# Mutating a nanobody against a Pseudomonas peptidase inhibitor

The target is a peptidase inhibitor I78 family protein from Pseudomonas.

Target sequence: MREDGPAHVGPSNFNRKNTMTNEEVLRTLAHLVGTPYAPALKDTIRTLTGRTRVVGPNEMCTREYDVERIQIKAGADLLIQGFDFN

Starting nanobody, numbered sequentially along the chain: QVQLVESGGGLVQAGGSLRLSCAASGITLSDYIVAWYRQDPGKQRALVARIYLAGNTTYDDSVKGRFTISRDNAKNTVHLQMNSLKPEDTAVYYCNAEDYIYRPNYWGQGTQVTVSS

Backbone model:
């Protein structure tokens, strides 16, 4: 009779290497600072960072605080000045 | 300790040129967004020129075509070449460095530029 395998070991539900920290997001997006904003940039940022919630400058968003939501900041000249998480 | 030191200001006739320098210690300027501001007495500091991390630049409309901001990473300096100077360019000029990630701002003490007619 074939022996059974070892006792069940549950799978790990944590995979820290699949999530980017907010600092890593900022470093990934640094090359965008000083470039013009366009709405298509939101999809580019989603792809580069793995973050699904990305808000453009002057766009309305919910009042909820979300440490993972990327807020794109731009000046009156529509040049990107940076990114916040809120 | 971080220090920004401006130099190159002075008195010049209208139509002349000056080259301002901003030398940094305690930080590496190529990691910073660097800008020149100018200030008339009693007024707020006004942006003149900015150079971003990727090397792209922006200018106030009043100086476009006359002023050029540039980096010299080997000397850890940023320059403002000011050509075709006008009396309206008379001001104290300040260097500013902003860390894109952590957002500290560093300011120099300023250098006076005086353009006589």
């Amino acid at each position: 009779m074939r022996e059974d395998g070892p006792a069940h070991v549950g799978p790990s539900n944590f995979n820290r290497k699949n999530t980017m920290t907010n600092e890593e997001v900022l470093r990934t997006l640094a090359h965008l600072v000083g470039t013009p904003y366009a709405p298509a940039l939101k999809d580019t940022i989603r792809t580069l960072t793995g973050r699904t919630r990305v808000v453009g400058p002057n766009e309305m968003c919910t009042r909820e605080y979300d440490v993972e939501r990327i807020q794109i900041k731009a000046g009156a000249d529509l040049l990107i000045q940076g990114f916040d998480f809120n | 300790q971080v220090q920004l030191v401006e130099s190159g200001g002075g008195l010049v006739q209208a139509g002349g040129s000056l080259r301002l320098s901003c030398a940094a210690s305690g930080i590496t300027l190529s990691d910073y967004i660097v800008a020149w501001y100018r200030q008339d007495p009693g007024k707020q500091r006004a942006l003149v020129a900015r150079i971003y991390l990727a090397g792209n630049t922006t200018y106030d409309d009043s100086v476009k075509g006359r002023f050029t901001i540039s980096r010299d990473n080997a000397k850890n300096t940023v320059h403002l070449q000011m050509n075709s100077l006008k009396p309206e360019d008379t001001a104290v000029y300040y260097c500013n460095a902003e860390d894109y990630i952590y957002r500290p701002n560093y300011w120099g003490q300023g250098t006076q530029v005086t353009v006589s007619s």

Every structure and binding change here is predicted by a computational model rather than measured.

## The CDR loops

Problem: Does mutating the nanobody's Tyr52 to Trp and Asn56 to Leu do anything to binding?

Solution: Yes, predicted binding weakens sharply. In CDR2, Tyr52 rests on target loop residues Val33 and Gly34, and Asn56 hydrogen-bonds to Gly34's backbone. Tryptophan is bulkier and leucine's side chain cannot hydrogen-bond, but the mutant has no reliable pose to show which matters.

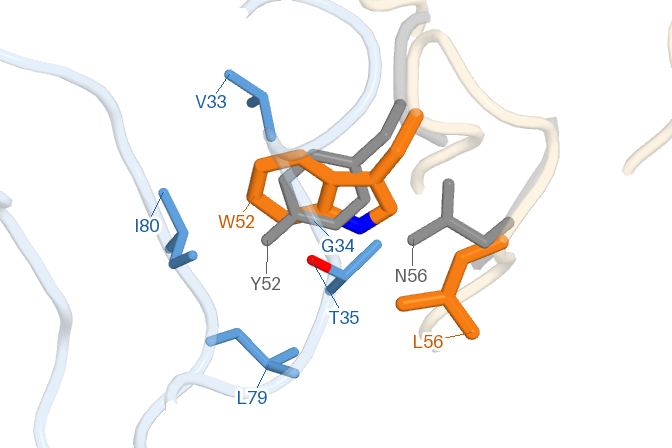
Tyr52 to Trp and Asn56 to Leu near target Val33 and Gly34, with old side chains gray, new ones orange and target residues blue. Here and below, any dashes link polar atoms that lie close in one sampled model; the discussion ignores those that don't recur across predictions.

Problem: True or false: with Ile33 to Thr and Tyr100 to Thr, the nanobody binds less well than the starting design.

Solution: True, predicted binding is far worse. Ile33 in CDR1 only grazes target Val33, while Tyr100 in CDR3 covers target Leu26, Ala30, Val33 and Phe83 and hydrogen-bonds to Leu26's backbone. The mutant cannot be placed confidently, perhaps because threonine is too small for that greasy patch.

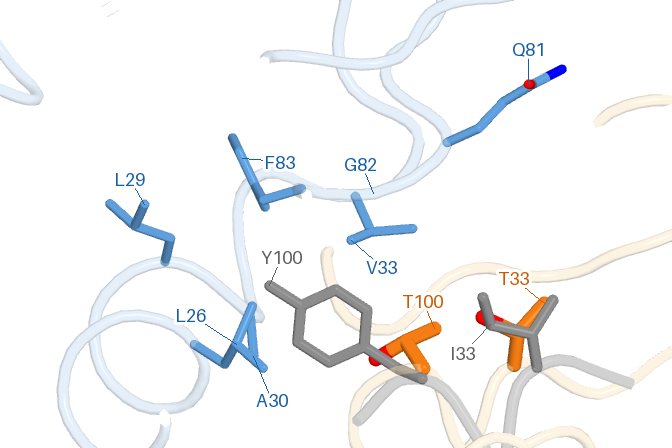
Ile33 to Thr and Tyr100 to Thr near target Leu26, Val33 and Phe83.

Problem: Should I expect Ile33 to Leu, Tyr100 to Phe and Arg103 to Lys to boost binding?

Solution: No, expect a steep decline. All three are conservative, and CDR3's Arg103 has no stable contact to lose, yet no dependable pose emerges. Phenylalanine lacks tyrosine's hydroxyl, but the cause remains unclear.

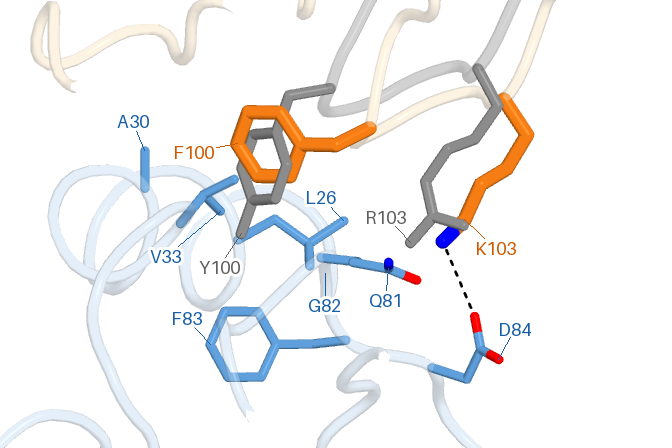
Tyr100 to Phe and Arg103 to Lys near target Leu26, Phe83 and Asp84.

Problem: Evaluate Ala54 to Asn, Asn56 to Thr and Thr58 to Ser: better binder, worse or equivalent?

Solution: A better binder, as modelled. Unlike alanine, Asn54 reaches the target, hydrogen-bonding to the Val33 and Gly34 backbone. Thr56 keeps the Gly34 bond and leans on target Leu79, while position 58 remains peripheral. Tyr52 gains target Leu79 and Gln81, and Tyr100 gains target Gly82. Small polar groups seem to suit this exposed backbone, though the three CDR2 mutations share the credit. This becomes the best design so far.

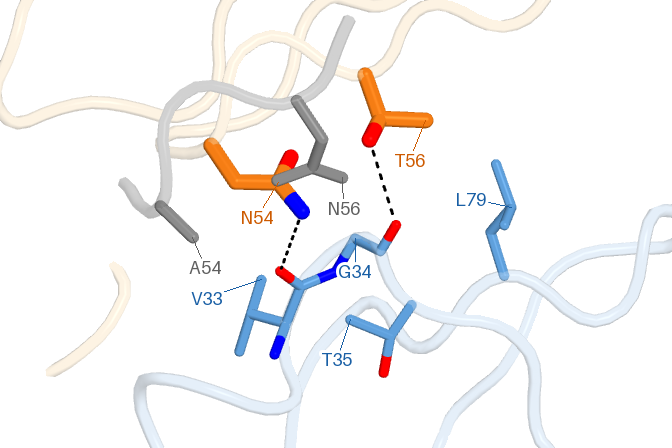
Ala54 to Asn and Asn56 to Thr beside target Val33, Gly34 and Leu79.

## CDR3 against the target's helix and strand

Problem: Hypothetically, would Tyr100 to Phe and Pro104 to Leu make binding worse or better?

Solution: Neither, in the prediction. Phe100 keeps target Ala30 and Val33 but loses the hydrogen bond and its other contacts. Position 104 stays off the interface, and Ile33 settles onto target Val33, which may compensate. Neither mutation is kept.

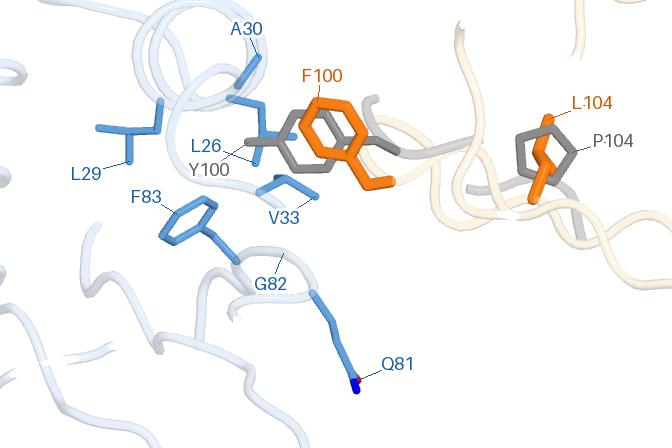
Tyr100 to Phe and Pro104 to Leu, with target Leu26, Ala30 and Val33.

Problem: Does mutating Arg103 to Lys and Pro104 to Leu do anything to binding?

Solution: Yes, it strengthens predicted binding. Arg103 by now hydrogen-bonds to target Phe83's backbone and forms a salt bridge with target Asp84. Lysine keeps only the hydrogen bond, Leu104 makes no lasting contact, and Ile33 again meets target Val33. The contacts don't clearly explain the gain. Both mutations join the best design so far.

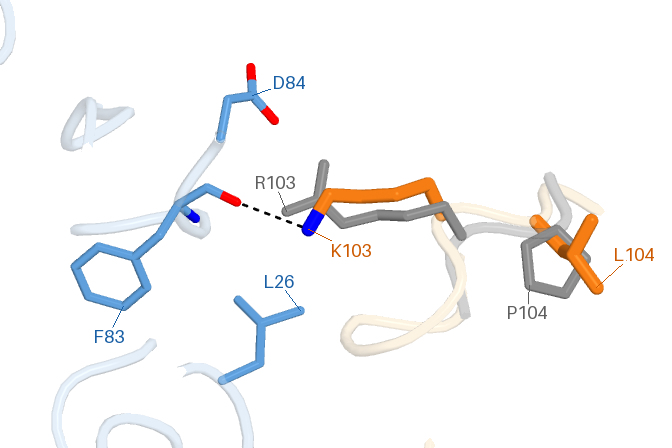
Arg103 to Lys and Pro104 to Leu, with target Phe83 and Asp84.

Problem: True or false: with Ile101 to Leu and Lys103 to Arg, the nanobody binds less well than the best design so far.

Solution: True, it is predicted to bind less well. Ile101 lies along the target helix at Glu23, Leu26 and Arg27, and the differently branched leucine misses Glu23. So does Tyr102's ring, and Asn54 loses its bond to target Val33. Arginine restores the Asp84 salt bridge, apparently without making up the difference.

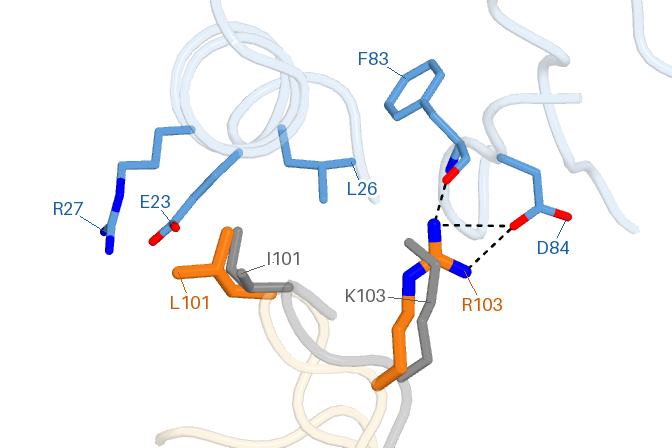
Ile101 to Leu and Lys103 to Arg near target Glu23, Leu26 and Asp84.

Problem: Should I expect Tyr100 to Glu and Lys103 to Gly to boost binding?

Solution: No, a large drop is likely. The pose becomes uncertain. Glutamate would put a charge on the hydrophobic patch that Tyr100 covers, and glycine has no side chain to reach target Phe83.

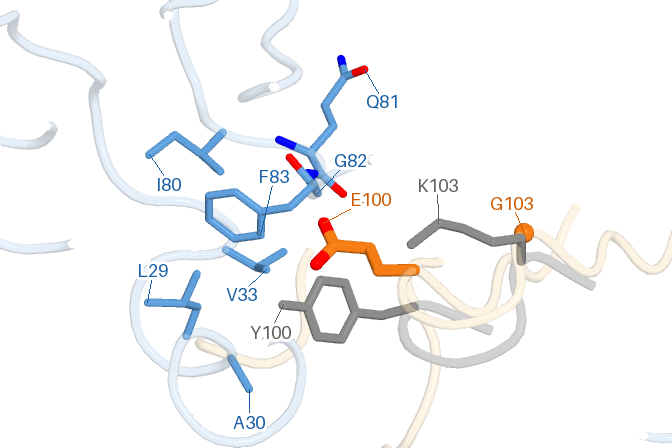
Tyr100 to Glu and Lys103 to Gly, overlaid on the earlier pose near target Ala30, Val33 and Phe83.

Problem: Evaluate Arg50 to Ser, Tyr102 to Lys and Lys103 to Met: better binder, worse or equivalent?

Solution: A much worse predicted binder. Tyr102 rests on target Glu23 and hydrogen-bonds to it and Arg27, whereas lysine engages neither. Uncharged Met103 loses the target Phe83 bond and merely brushes Asp84. In CDR2, Ser50 gives up a faint touch on target Gln81. Ser58 gains a bond to target Asp77, but Asn54 loses one to Val33.

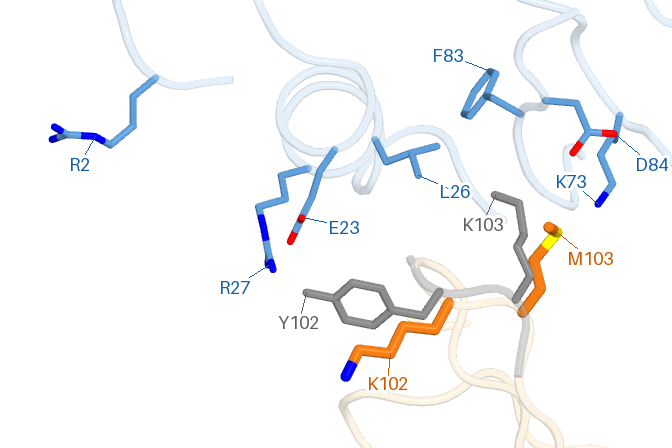
Tyr102 to Lys and Lys103 to Met near target Glu23, Arg27 and Asp84.

Problem: Hypothetically, would Tyr100 to Ile and Tyr102 to Pro make binding worse or better?

Solution: Far worse, the model predicts. Ile100 retains only target Leu26 and Val33, and Pro102 leaves the helix. Tyr52's contact with target Leu79 and Asn54's bond to Val33 also go. Lys103 gains a salt bridge to target Asp84, seemingly a poor trade for two aromatic rings.

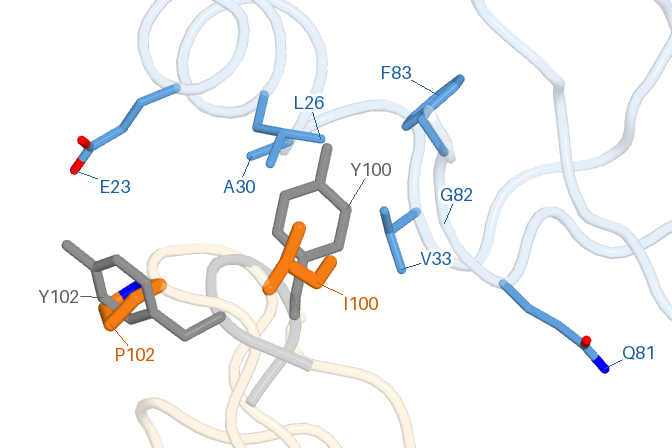
Tyr100 to Ile and Tyr102 to Pro near target Glu23, Leu26 and Val33.

## CDR2 at the target's loop, with CDR3 alongside

Problem: Does mutating Thr56 to Tyr and Lys103 to Asn do anything to binding?

Solution: Yes, predicted binding falls steeply. Tyr56 adds contact with target Pro36 but forfeits the Gly34 hydrogen bond. The shorter Asn103 no longer reaches target Phe83, and Ile101 slips off target Glu23. Extra surface may not replace two backbone bonds.

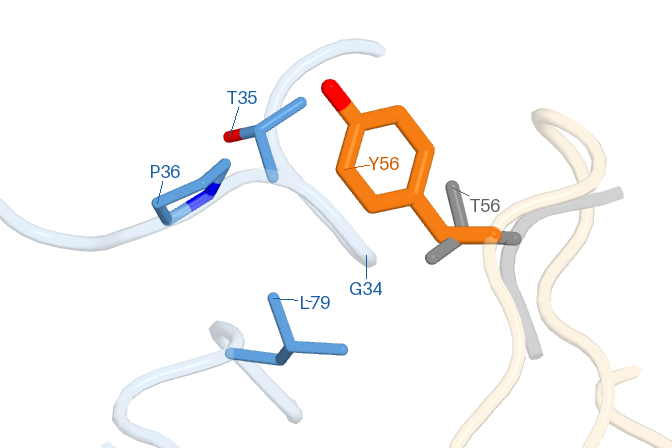
Thr56 to Tyr beside target Gly34, Pro36 and Leu79.

Problem: True or false: with Asn54 to Gly and Ile101 to Leu, the nanobody binds less well than the best design so far.

Solution: True, and by a wide predicted margin. Without asparagine's amide, position 54 loses its hold on target Val33 and Gly34. Leu101 again misses target Glu23, as does Tyr102's ring. Both ends of the interface appear to loosen.

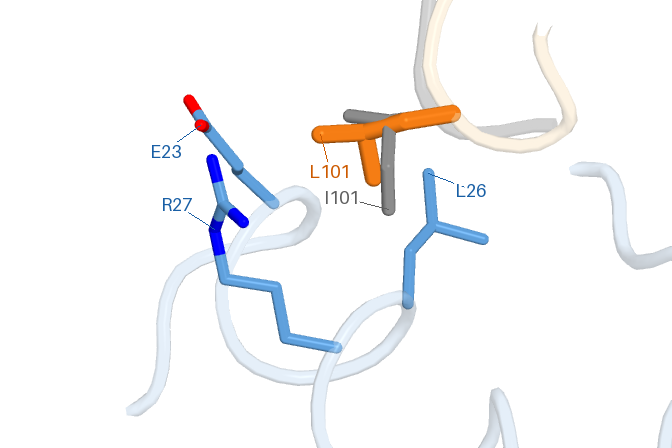
Ile101 to Leu against target Glu23, Leu26 and Arg27.

Problem: Should I expect Asn54 to Phe and Lys103 to Asp to boost binding?

Solution: No, expect a decline. Phe54 trades its hold on target Val33 and Gly34 for contact with target His31. Asp103 loses the target Phe83 bond, and its negative charge probably suits nearby Asp84 poorly.

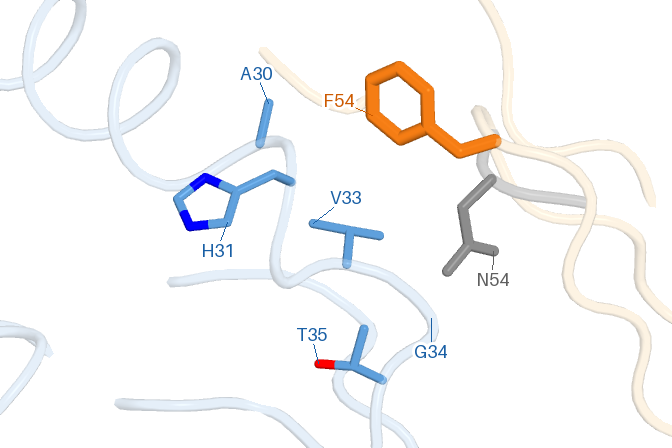
Asn54 to Phe near target His31, Val33 and Gly34.

Problem: Evaluate Tyr52 to Arg, Asn54 to Gln and Tyr102 to Gln: better binder, worse or equivalent?

Solution: A far worse binder in the model. No convincing pose remains. Arginine replaces a ring spanning target Val33, Gly34, Leu79 and Gln81 with a flexible, charged chain. Gln54 may be too long for the backbone bond, and Gln102 removes the ring on target Glu23.

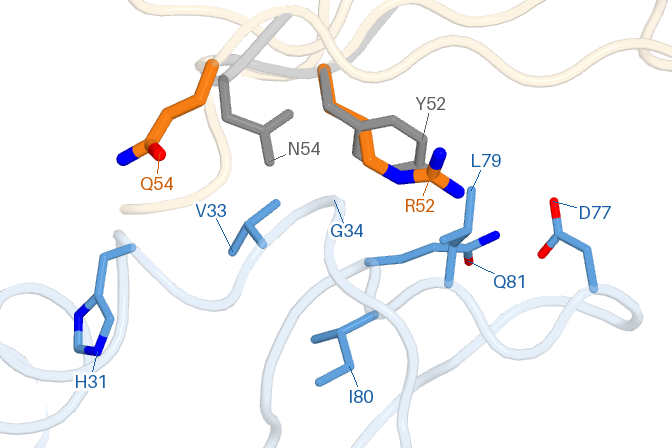
Tyr52 to Arg and Asn54 to Gln, overlaid on the earlier pose near target Val33, Gly34 and Leu79.

Problem: Hypothetically, would Tyr52 to Asp, Tyr100 to Arg and Tyr102 to Gly make binding worse or better?

Solution: Much worse, by prediction. The model cannot settle on a pose. Three contacting rings disappear, and charges at 52 and 100 would face largely nonpolar target surface, where shedding water is costly.

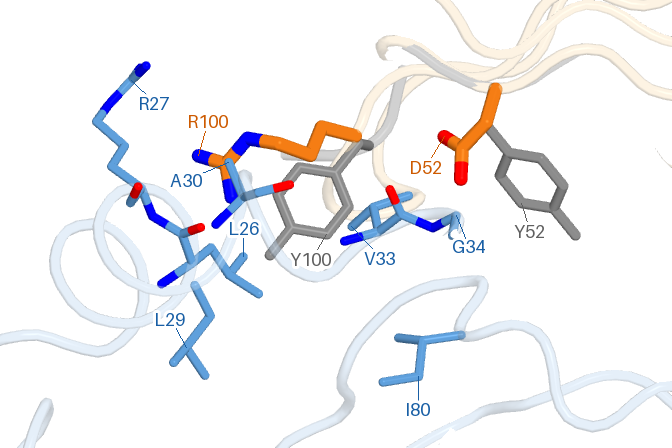
Tyr52 to Asp and Tyr100 to Arg, overlaid on the earlier pose near target Leu26, Ala30 and Val33.

Problem: Does mutating Leu53 to Pro and Tyr100 to Phe do anything to binding?

Solution: Yes, predicted binding improves. Pro53 grazes target Val33, where leucine had no stable contact, and Phe100 again holds just Ala30 and Val33. Ile33 gains target Gln81 and Lys103 gains the Asp84 salt bridge, while Asn54's Val33 bond and Ile101's Glu23 contact go. Proline may stiffen CDR2 helpfully, but it is never tested alone. Both mutations are kept.

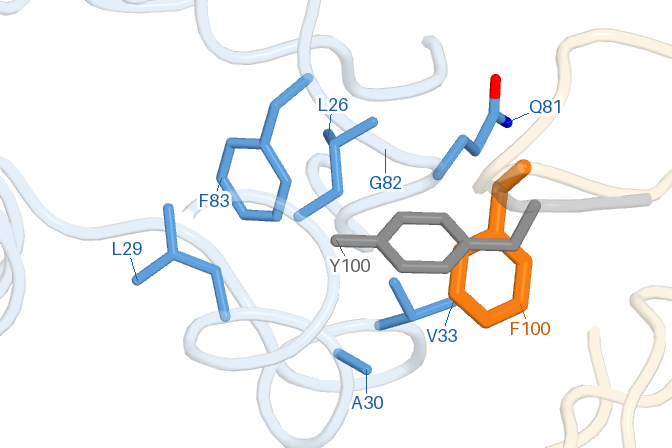
Tyr100 to Phe near target Leu26, Ala30 and Val33.

## What this target wants

That last mutant is the best overall, with a confidently modelled interface and far better predicted binding than the start.

Final sequence: QVQLVESGGGLVQAGGSLRLSCAASGITLSDYIVAWYRQDPGKQRALVARIYPNGTTSYDDSVKGRFTISRDNAKNTVHLQMNSLKPEDTAVYYCNAEDFIYKLNYWGQGTQVTVSS

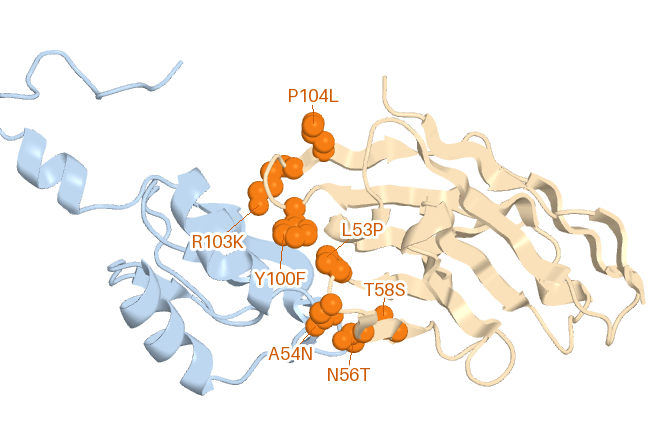
The final complex, with the target pale blue, the nanobody pale orange and side chains that differ from the start as orange spheres.

In CDR2, the predictions favor Tyr52 spanning the target's loop and strand, with small polar Asn54 and Thr56 bonding to target Gly34's backbone. Ile33 in CDR1 adds packing on target Val33 and Gln81.

In CDR3, they favor an aromatic ring at 100 over target Ala30 and Val33, with the hydroxyl dispensable in the improved designs. Ile101 and Tyr102 hold the helix, and Lys103 offers reach and positive charge to target Phe83 and Asp84.

They disfavor charges at 52 and 100, losing the ring at 100 or 102, leucine at 101, bulky replacements at 54 and 56, and short or acidic residues at 103. Every mutant combines mutations, so these single-position preferences are inferences.